Designing a helical minibinder against a BppU N-terminal domain

This site asks a binder to handle greasy, polar and charged groups side by side. The target, a BppU N-terminal domain-containing protein from Pseudomonadota, presents β-strands and loops where aliphatic and aromatic side chains lie among acids, bases and exposed backbone. All structures and binding effects described here are predicted by computation; none is measured in a laboratory.

Target sequence: MAVTVKSAENFSIDQGADFSRTLTVTTDGTTAYDISGLTLQAQMRKSYASTAATTFTCTIVSGTAGTYKLELTDVVTAALDGDTRYVYDVELILADSTIEKVHHGIITVNAEATKI

Starting binder, 63 residues: SLEMLRQQLRVLQQMVEEIRREIAAGGPGKKQKKRRKSLQDTQENIRYVQRQIREEEERERQQ

Computed backbone of the complex, before any changes:
Amino acid sequence: MAVTVKSAENFSIDQGADFSRTLTVTTDGTTAYDISGLTLQAQMRKSYASTAATTFTCTIVSGTAGTYKLELTDVVTAALDGDTRYVYDVELILADSTIEKVHHGIITVNAEATKI
Amino acid sequence: SLEMLRQQLRVLQQMVEEIRREIAAGGPGKKQKKRRKSLQDTQENIRYVQRQIREEEERERQQ
């Protein structure tokens, strides 16, 4: 059983602000894939070869609808480098333990003027 | 998979062009320095993904 990964999702994170983004796992871009009871894992890095990574909190919103959230707290986003691009991907661990890459893309981190 | 790697390559190539446009548009020197570093990192990521594509193509050819 395989989920086709066709979805590149680019987005921005504001340094120092809470971040939350809802994404949907599909088989073909429109048909939801049931992710109930499965595990999602996601990290962002400046380069694929870098050992430095930031780990997202992944939470299922509706398993049958294939929806989940990627989240970072404001403390975590404050530690990111502003005005910098990161690569990320999201892995779905299937019931048979195989790993599907369901989303990937580029994250732009916007620097904030307010630094308290 | 080759499909995932090729999609990653396309996204990275599009980002290179976006960063180049940001650099050409100008701005504060501190931001320009970060943009140039980010461009360099993105280009390194392209080379990494291109290597992964070549290795995967060789693996599939041997099947």

At the start, the binder's helix 1 runs across target K101, H104, I106 and R85. Helix 2 meets target D83, the backbone of R85 and the K46–Y48 loop. Mutations are always in the binder, and each design is built on and compared with the current lead, initially this starting sequence.

Design 1. V11→F + I19→Y + K31→R is computed to be strongly unfavorable. The original side chains rest on target I106, R85 and D83, respectively, whereas the variant has no reliable binding pose. The new rings may crowd helix 1 off the surface, but the mutations cannot be judged separately.

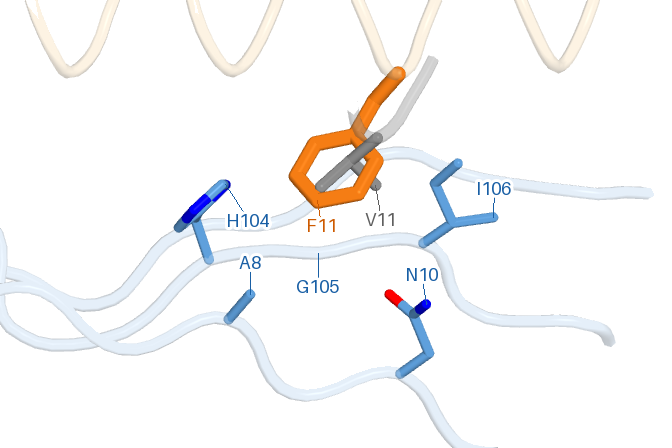
V11→F beside target H104, G105 and I106, with the old side chain gray, the new one orange and target residues blue. In every panel, a dashed line is a polar contact in that particular model; the text follows the consensus of the predictions, so the two can differ.

Design 2. K31→Y + R35→K + V49→Y is also computed to be highly unfavorable. Binder positions 31 and 35 lose touch with target D83, and the new Y49 hydrogen-bonds to target H104, where valine lay against target Y48. The binder shifts: its Q8 reaches target A8 and N10, while its M4 and Q7 lose their contacts with H104. The new contacts apparently do not repay those given up.

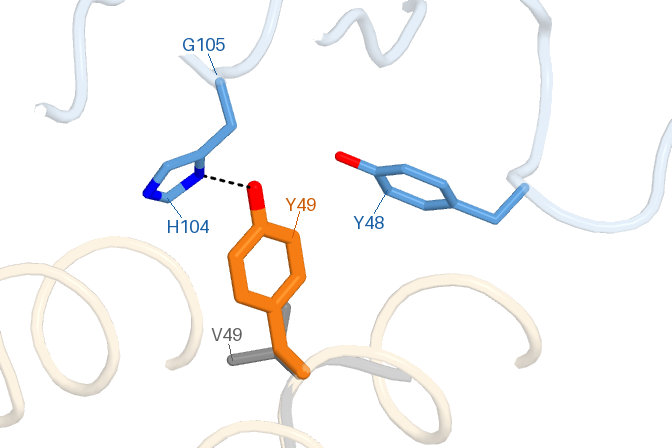
V49→Y with target Y48 and H104, the old binder laid onto the new pose.

Design 3. For E3→W + L12→I + I19→F, the computed effect is very unfavorable. Binder E3 has no steady partner, L12 lies on target I106 and I19 on target R85; after mutation, no dependable pose emerges. An aromatic at position 19 is a suspect shared with design 1, though neither design isolates it.

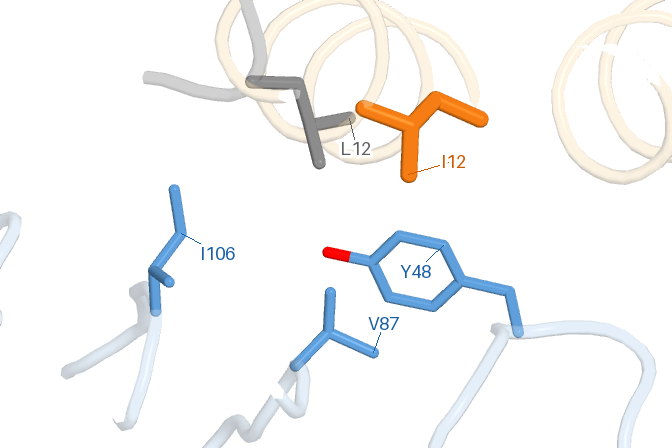
L12→I near target Y48, V87 and I106.

Design 4. L12→N is computed to be favorable and becomes the current lead. Leucine's packing on target I106 gives way to a hydrogen bond from asparagine to target Y48. Binder Q8 also settles against that tyrosine and V11 against target A8, although binder N45 loses its bond to the target K46 backbone. A compact amide seems to suit this spot beside the tyrosine better than a hydrocarbon does.

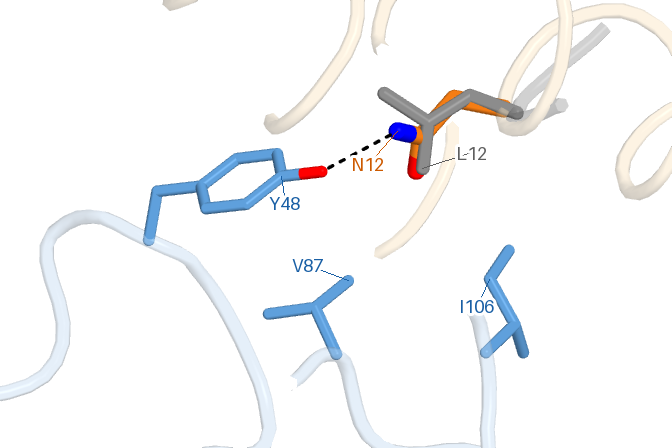
L12→N near target Y48, V87 and I106.

Design 5. V11→A + N45→L + Y48→H is computed to be sharply unfavorable, and the complex becomes uncertain. In the lead, binder V11 touches target A8 and I106, and binder N45 and Y48 both engage target Y48. Leucine cannot reproduce the hydrogen bond from N45 to that residue's backbone, which is one plausible cause.

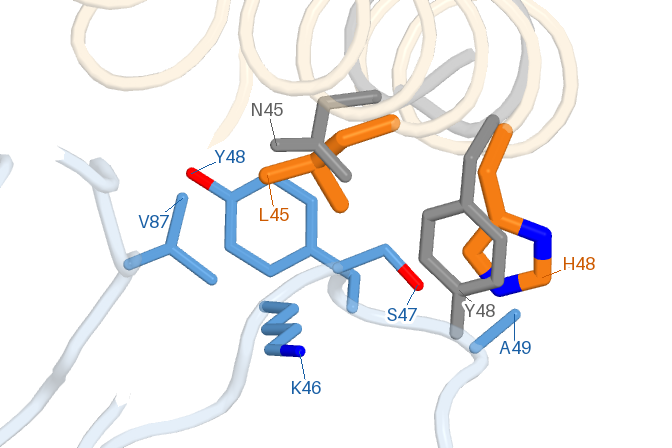
N45→L + Y48→H by target S47 and Y48, the variant laid onto the earlier pose.

Design 6. M4→F gives a favorable computed result and joins N12 in the current lead. Methionine contacts target V5, K101 and H104; phenylalanine keeps K101 and H104 and touches K6 in place of V5. The contacts change little, so the gain may come from a flat, less flexible side chain fitting against the histidine ring and the lysine's hydrocarbon stem.

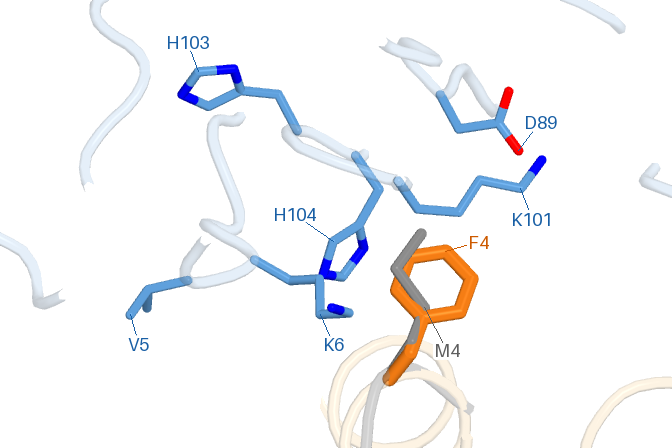
M4→F among target V5, K6, K101 and H104.

Design 7. E18→K + E22→A + V49→K is computed to be unfavorable by a wide margin, with no credible pose. The glutamates that form salt bridges to target R85 are removed, and one is replaced by a positive charge likely to repel it. The valine against target Y48 also becomes charged, so either region could be responsible.

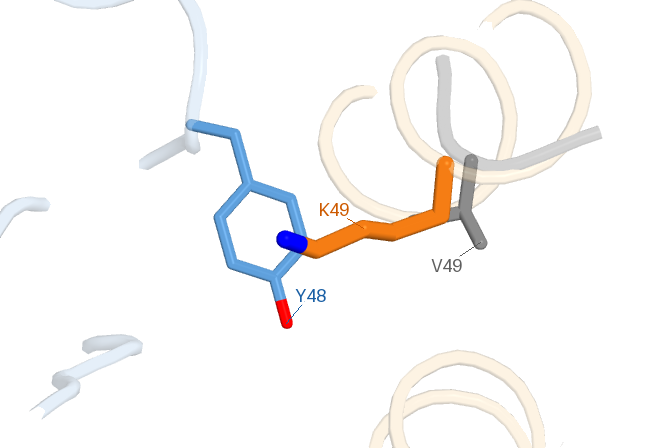
V49→K beside target Y48, the variant laid onto the earlier pose.

Design 8. S38→D alone is computed to be strongly unfavorable. Serine hydrogen-bonds to the backbone of target R85; aspartate trades this for packing and a salt bridge with the same residue, and binder K31 loses target D83. The small hydroxyl probably positions helix 2 in a way that another acid, near an arginine already paired with glutamates, cannot.

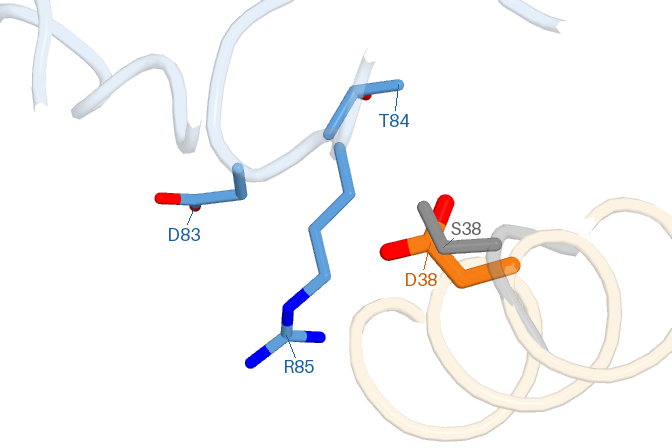
S38→D near target D83, T84 and R85.

Design 9. With M15→W + E18→Q + N45→L, the computed outcome is heavily unfavorable and the binder's placement is unresolved. Each mutation has a possible cost. Tryptophan adds bulk where methionine spans target R85 and I106, glutamine removes a charge paired with R85, and leucine again forfeits the bond to the target Y48 backbone.

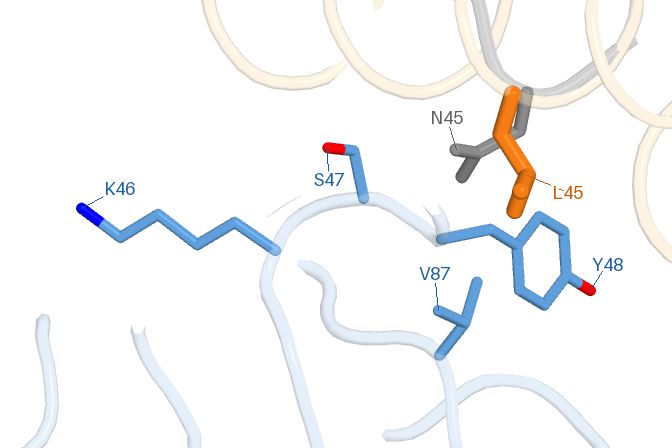
N45→L by target K46, S47 and Y48, the variant laid onto the earlier pose.

Design 10. N12→Y is computed to be very unfavorable. Like asparagine, tyrosine hydrogen-bonds to target Y48, and it adds packing on target Y48, V87 and I106. Binder Q8 switches from packing on that Y48 to bonding with it, and binder N45 regains the target K46 backbone. These richer contacts do not explain the decline; the ring may simply be too large to fit comfortably.

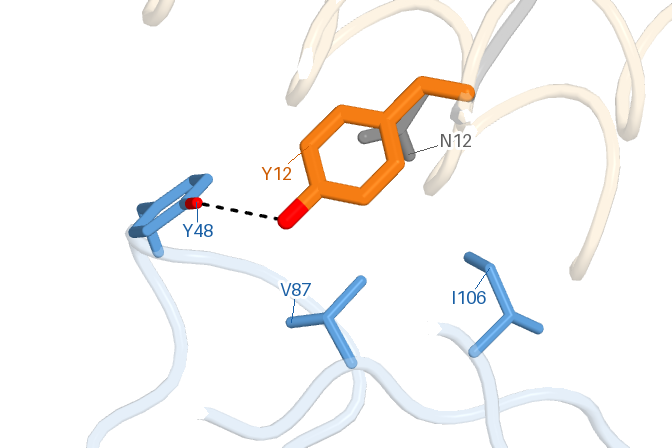
N12→Y among target Y48, V87 and I106.

Design 11. Q7→Y + K31→N + N45→V is computed to be highly unfavorable and yields no trustworthy pose. The mutations replace a glutamine bonded to target H104 and the K6 backbone, shorten the lysine touching target D83, and remove the amide that binds the target Y48 backbone. Valine is also a poor helix former, but no single cause can be assigned.

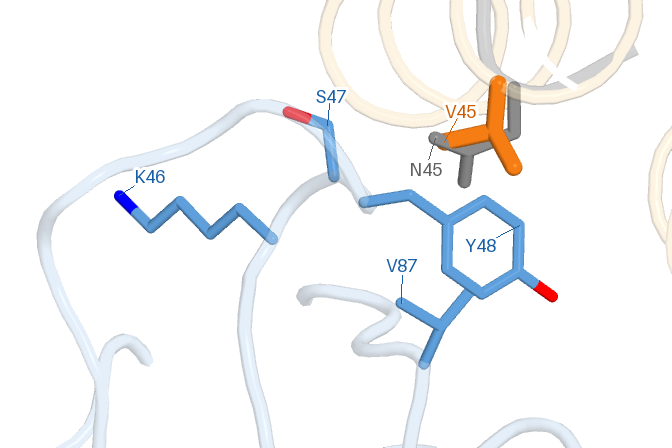
N45→V near target S47 and Y48, the variant laid onto the earlier pose.

Design 12. Q50→R is computed to be essentially neutral and is not carried forward. Neither side chain makes lasting contact with the target, so the added charge on helix 2 has no evident partner.

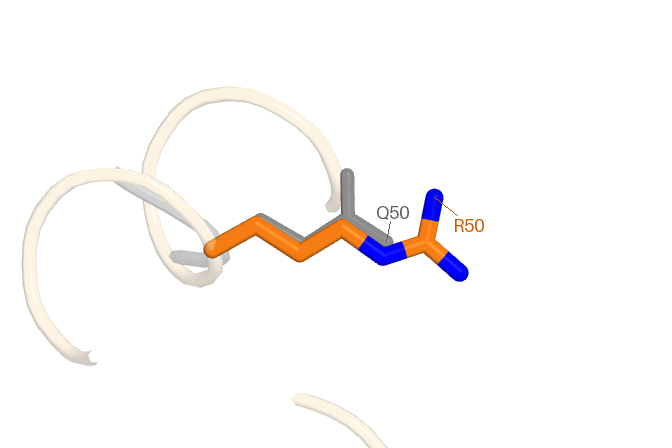
Q50→R, with no target residue close enough to be drawn.

Design 13. By itself, N45→H is computed to be strongly unfavorable. Histidine packs on target Y48 and V87 but gives up asparagine's contact with S47 and its bond to the Y48 backbone. Further away, binder E18 and S38 lose their polar links to target R85, and binder K31 leaves target D83. This suggests that N45 helps seat the whole binder, consistent with the results for leucine and valine.

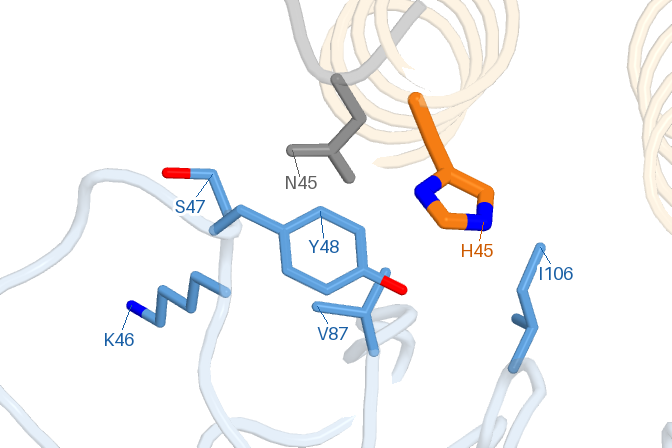
N45→H near target S47, Y48 and V87.

Design 14. The computed effect of S1→E + Q7→E + Q8→F is severely unfavorable, leaving the binding mode undefined. Binder S1 has no steady contact, but Q7 bonds to target H104 and the K6 backbone, and Q8 lies against target Y48 and H104. Glutamate cannot donate hydrogen bonds as glutamine does, and phenylalanine may not fit between the target's rings; either could contribute.

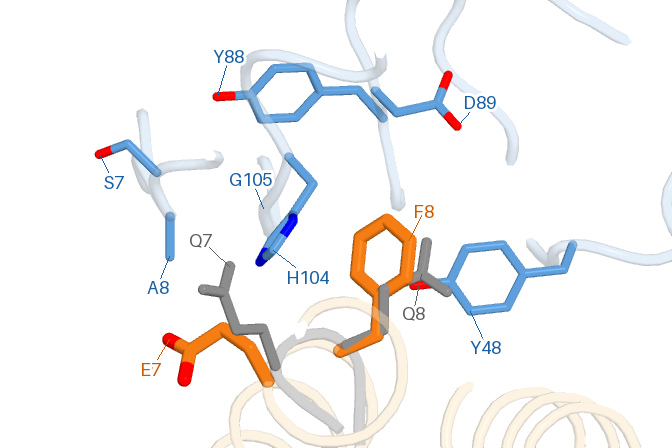
Q7→E + Q8→F near target Y48, D89 and H104.

Design 15. V11→S + M15→L + I19→L is computed to be favorable, and all three mutations enter the current lead. Serine keeps valine's contact with target I106 but not G105, and L15 spans target R85 and I106 as methionine does. L19 rests on R85, which isoleucine only grazes in the preceding lead, and binder S38 gains packing there too. Together they may let the helices sit more snugly, though the credit cannot be divided.

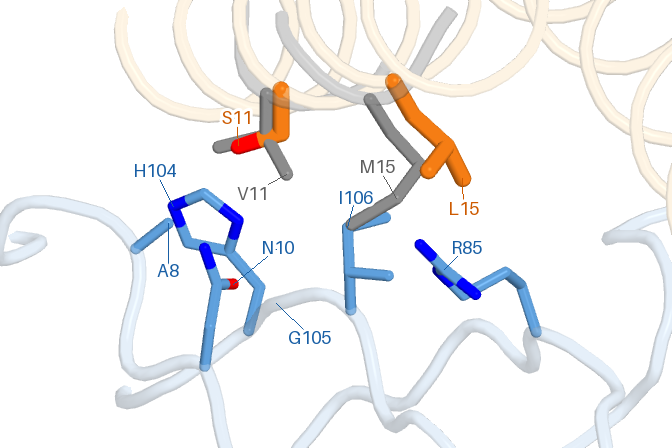
V11→S + M15→L near target R85, G105 and I106.

Design 16. E3→A makes no appreciable computed difference, so the lead keeps its glutamate. That residue has no persistent partner here and alanine only brushes target V5, as expected at the margin of an interface.

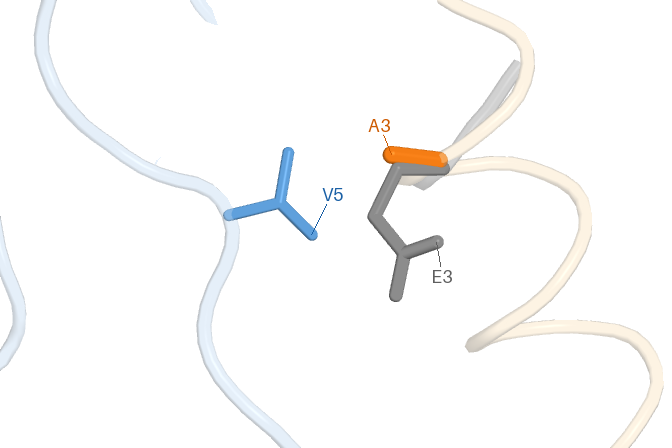
E3→A beside target V5.

Design 17. F4→E is computed to be very unfavorable. The ring covering target V5, K101 and H104 is gone, and no convincing pose remains. Although the nearby lysine might seem to invite an acid, the results with methionine, phenylalanine and glutamate suggest that this patch needs nonpolar cover.

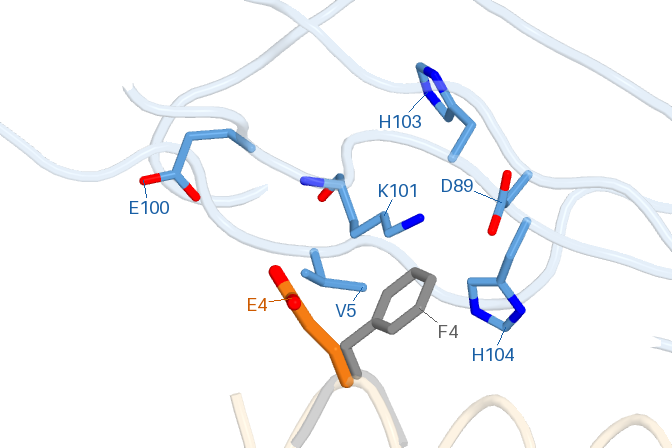
F4→E near target V5, K101 and H104, the variant laid onto the earlier pose.

Design 18. Q7→S + S11→A + D41→N is computed to be favorable and becomes the current lead. Binder S7 retains the hydrogen bond to target H104 and adds packing on it, as does binder Q8. A11 stays on target I106, while N41 only skims target K46 and S47, where aspartate packs on K46. Shorter side chains may let helix 1 approach more closely, but no mutation is isolated. Alanine's presence here suggests that it was not the main problem in design 5.

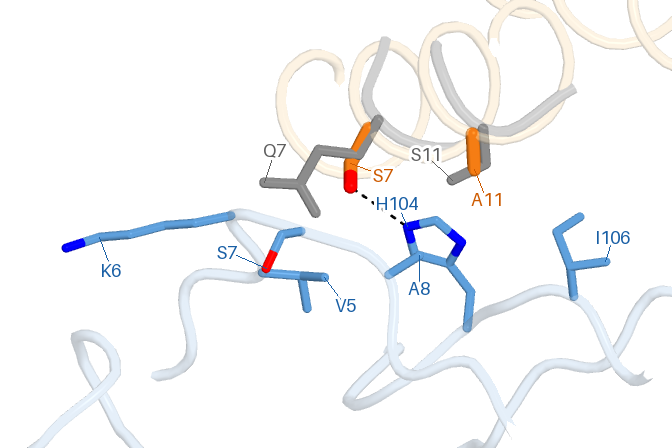
Q7→S + S11→A near target K6, H104 and I106.

Design 19. L15→F is computed to be strongly unfavorable. Phenylalanine touches target R85 and I106 just as leucine does, but binder A11 loses I106 and E18 loses its salt bridge to R85. The ring probably props helix 1 away from the surface, a reading that also fits tryptophan in design 9.

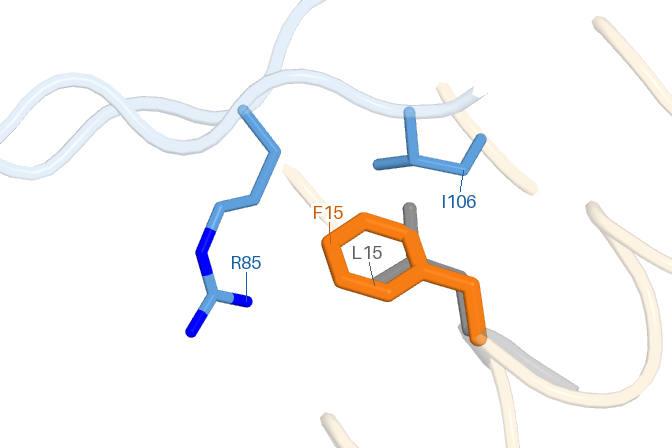
L15→F beside target R85 and I106.

The best overall is design 18, which carries M4→F + Q7→S + V11→A + L12→N + M15→L + I19→L + D41→N. It is computed to be far more favorable than the start, with a confidently predicted interface.

Final binder: SLEFLRSQLRANQQLVEELRREIAAGGPGKKQKKRRKSLQNTQENIRYVQRQIREEEERERQQ

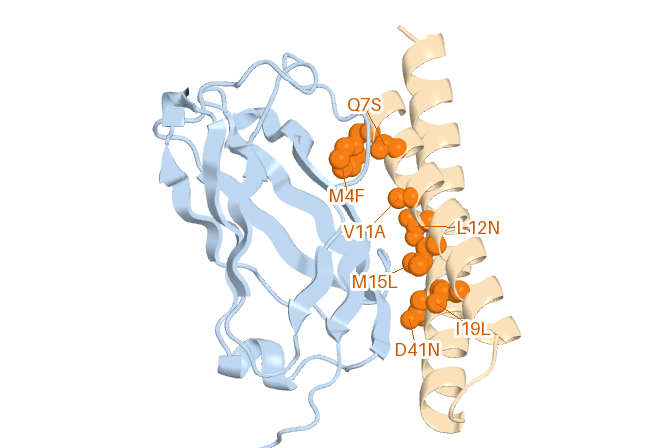
The final complex, with the target pale blue, the binder pale orange and side chains that differ from the start as orange spheres.

On helix 1, the predictions favor an aromatic at binder position 4 over target V5, K101 and H104, followed by small residues: a hydrogen-bonding serine at 7 against target H104 and alanine at 11 against target I106. Around target R85, they favor leucines at binder 15 and 19, with E18 and E22 supplying opposite charge. The evidence for positions 7, 11, 18, 19 and 22 comes only from combined mutations.

Compact polar side chains are preferred at binder N12, bonded to target Y48, and at S38 and N45, bonded to the backbones of target R85 and Y48. Binder K31 and K34 at target D83, and binder Q8, Y48 and V49 around target Y48, are retained without individual tests. Binder positions 3 and 50 appear tolerant.

The predictions argue against an acid at binder 4 or 38, an aromatic ring at 12 or 15, and replacing N45. Extra contacts or a new salt bridge appear to matter less than a fit that keeps both helices seated.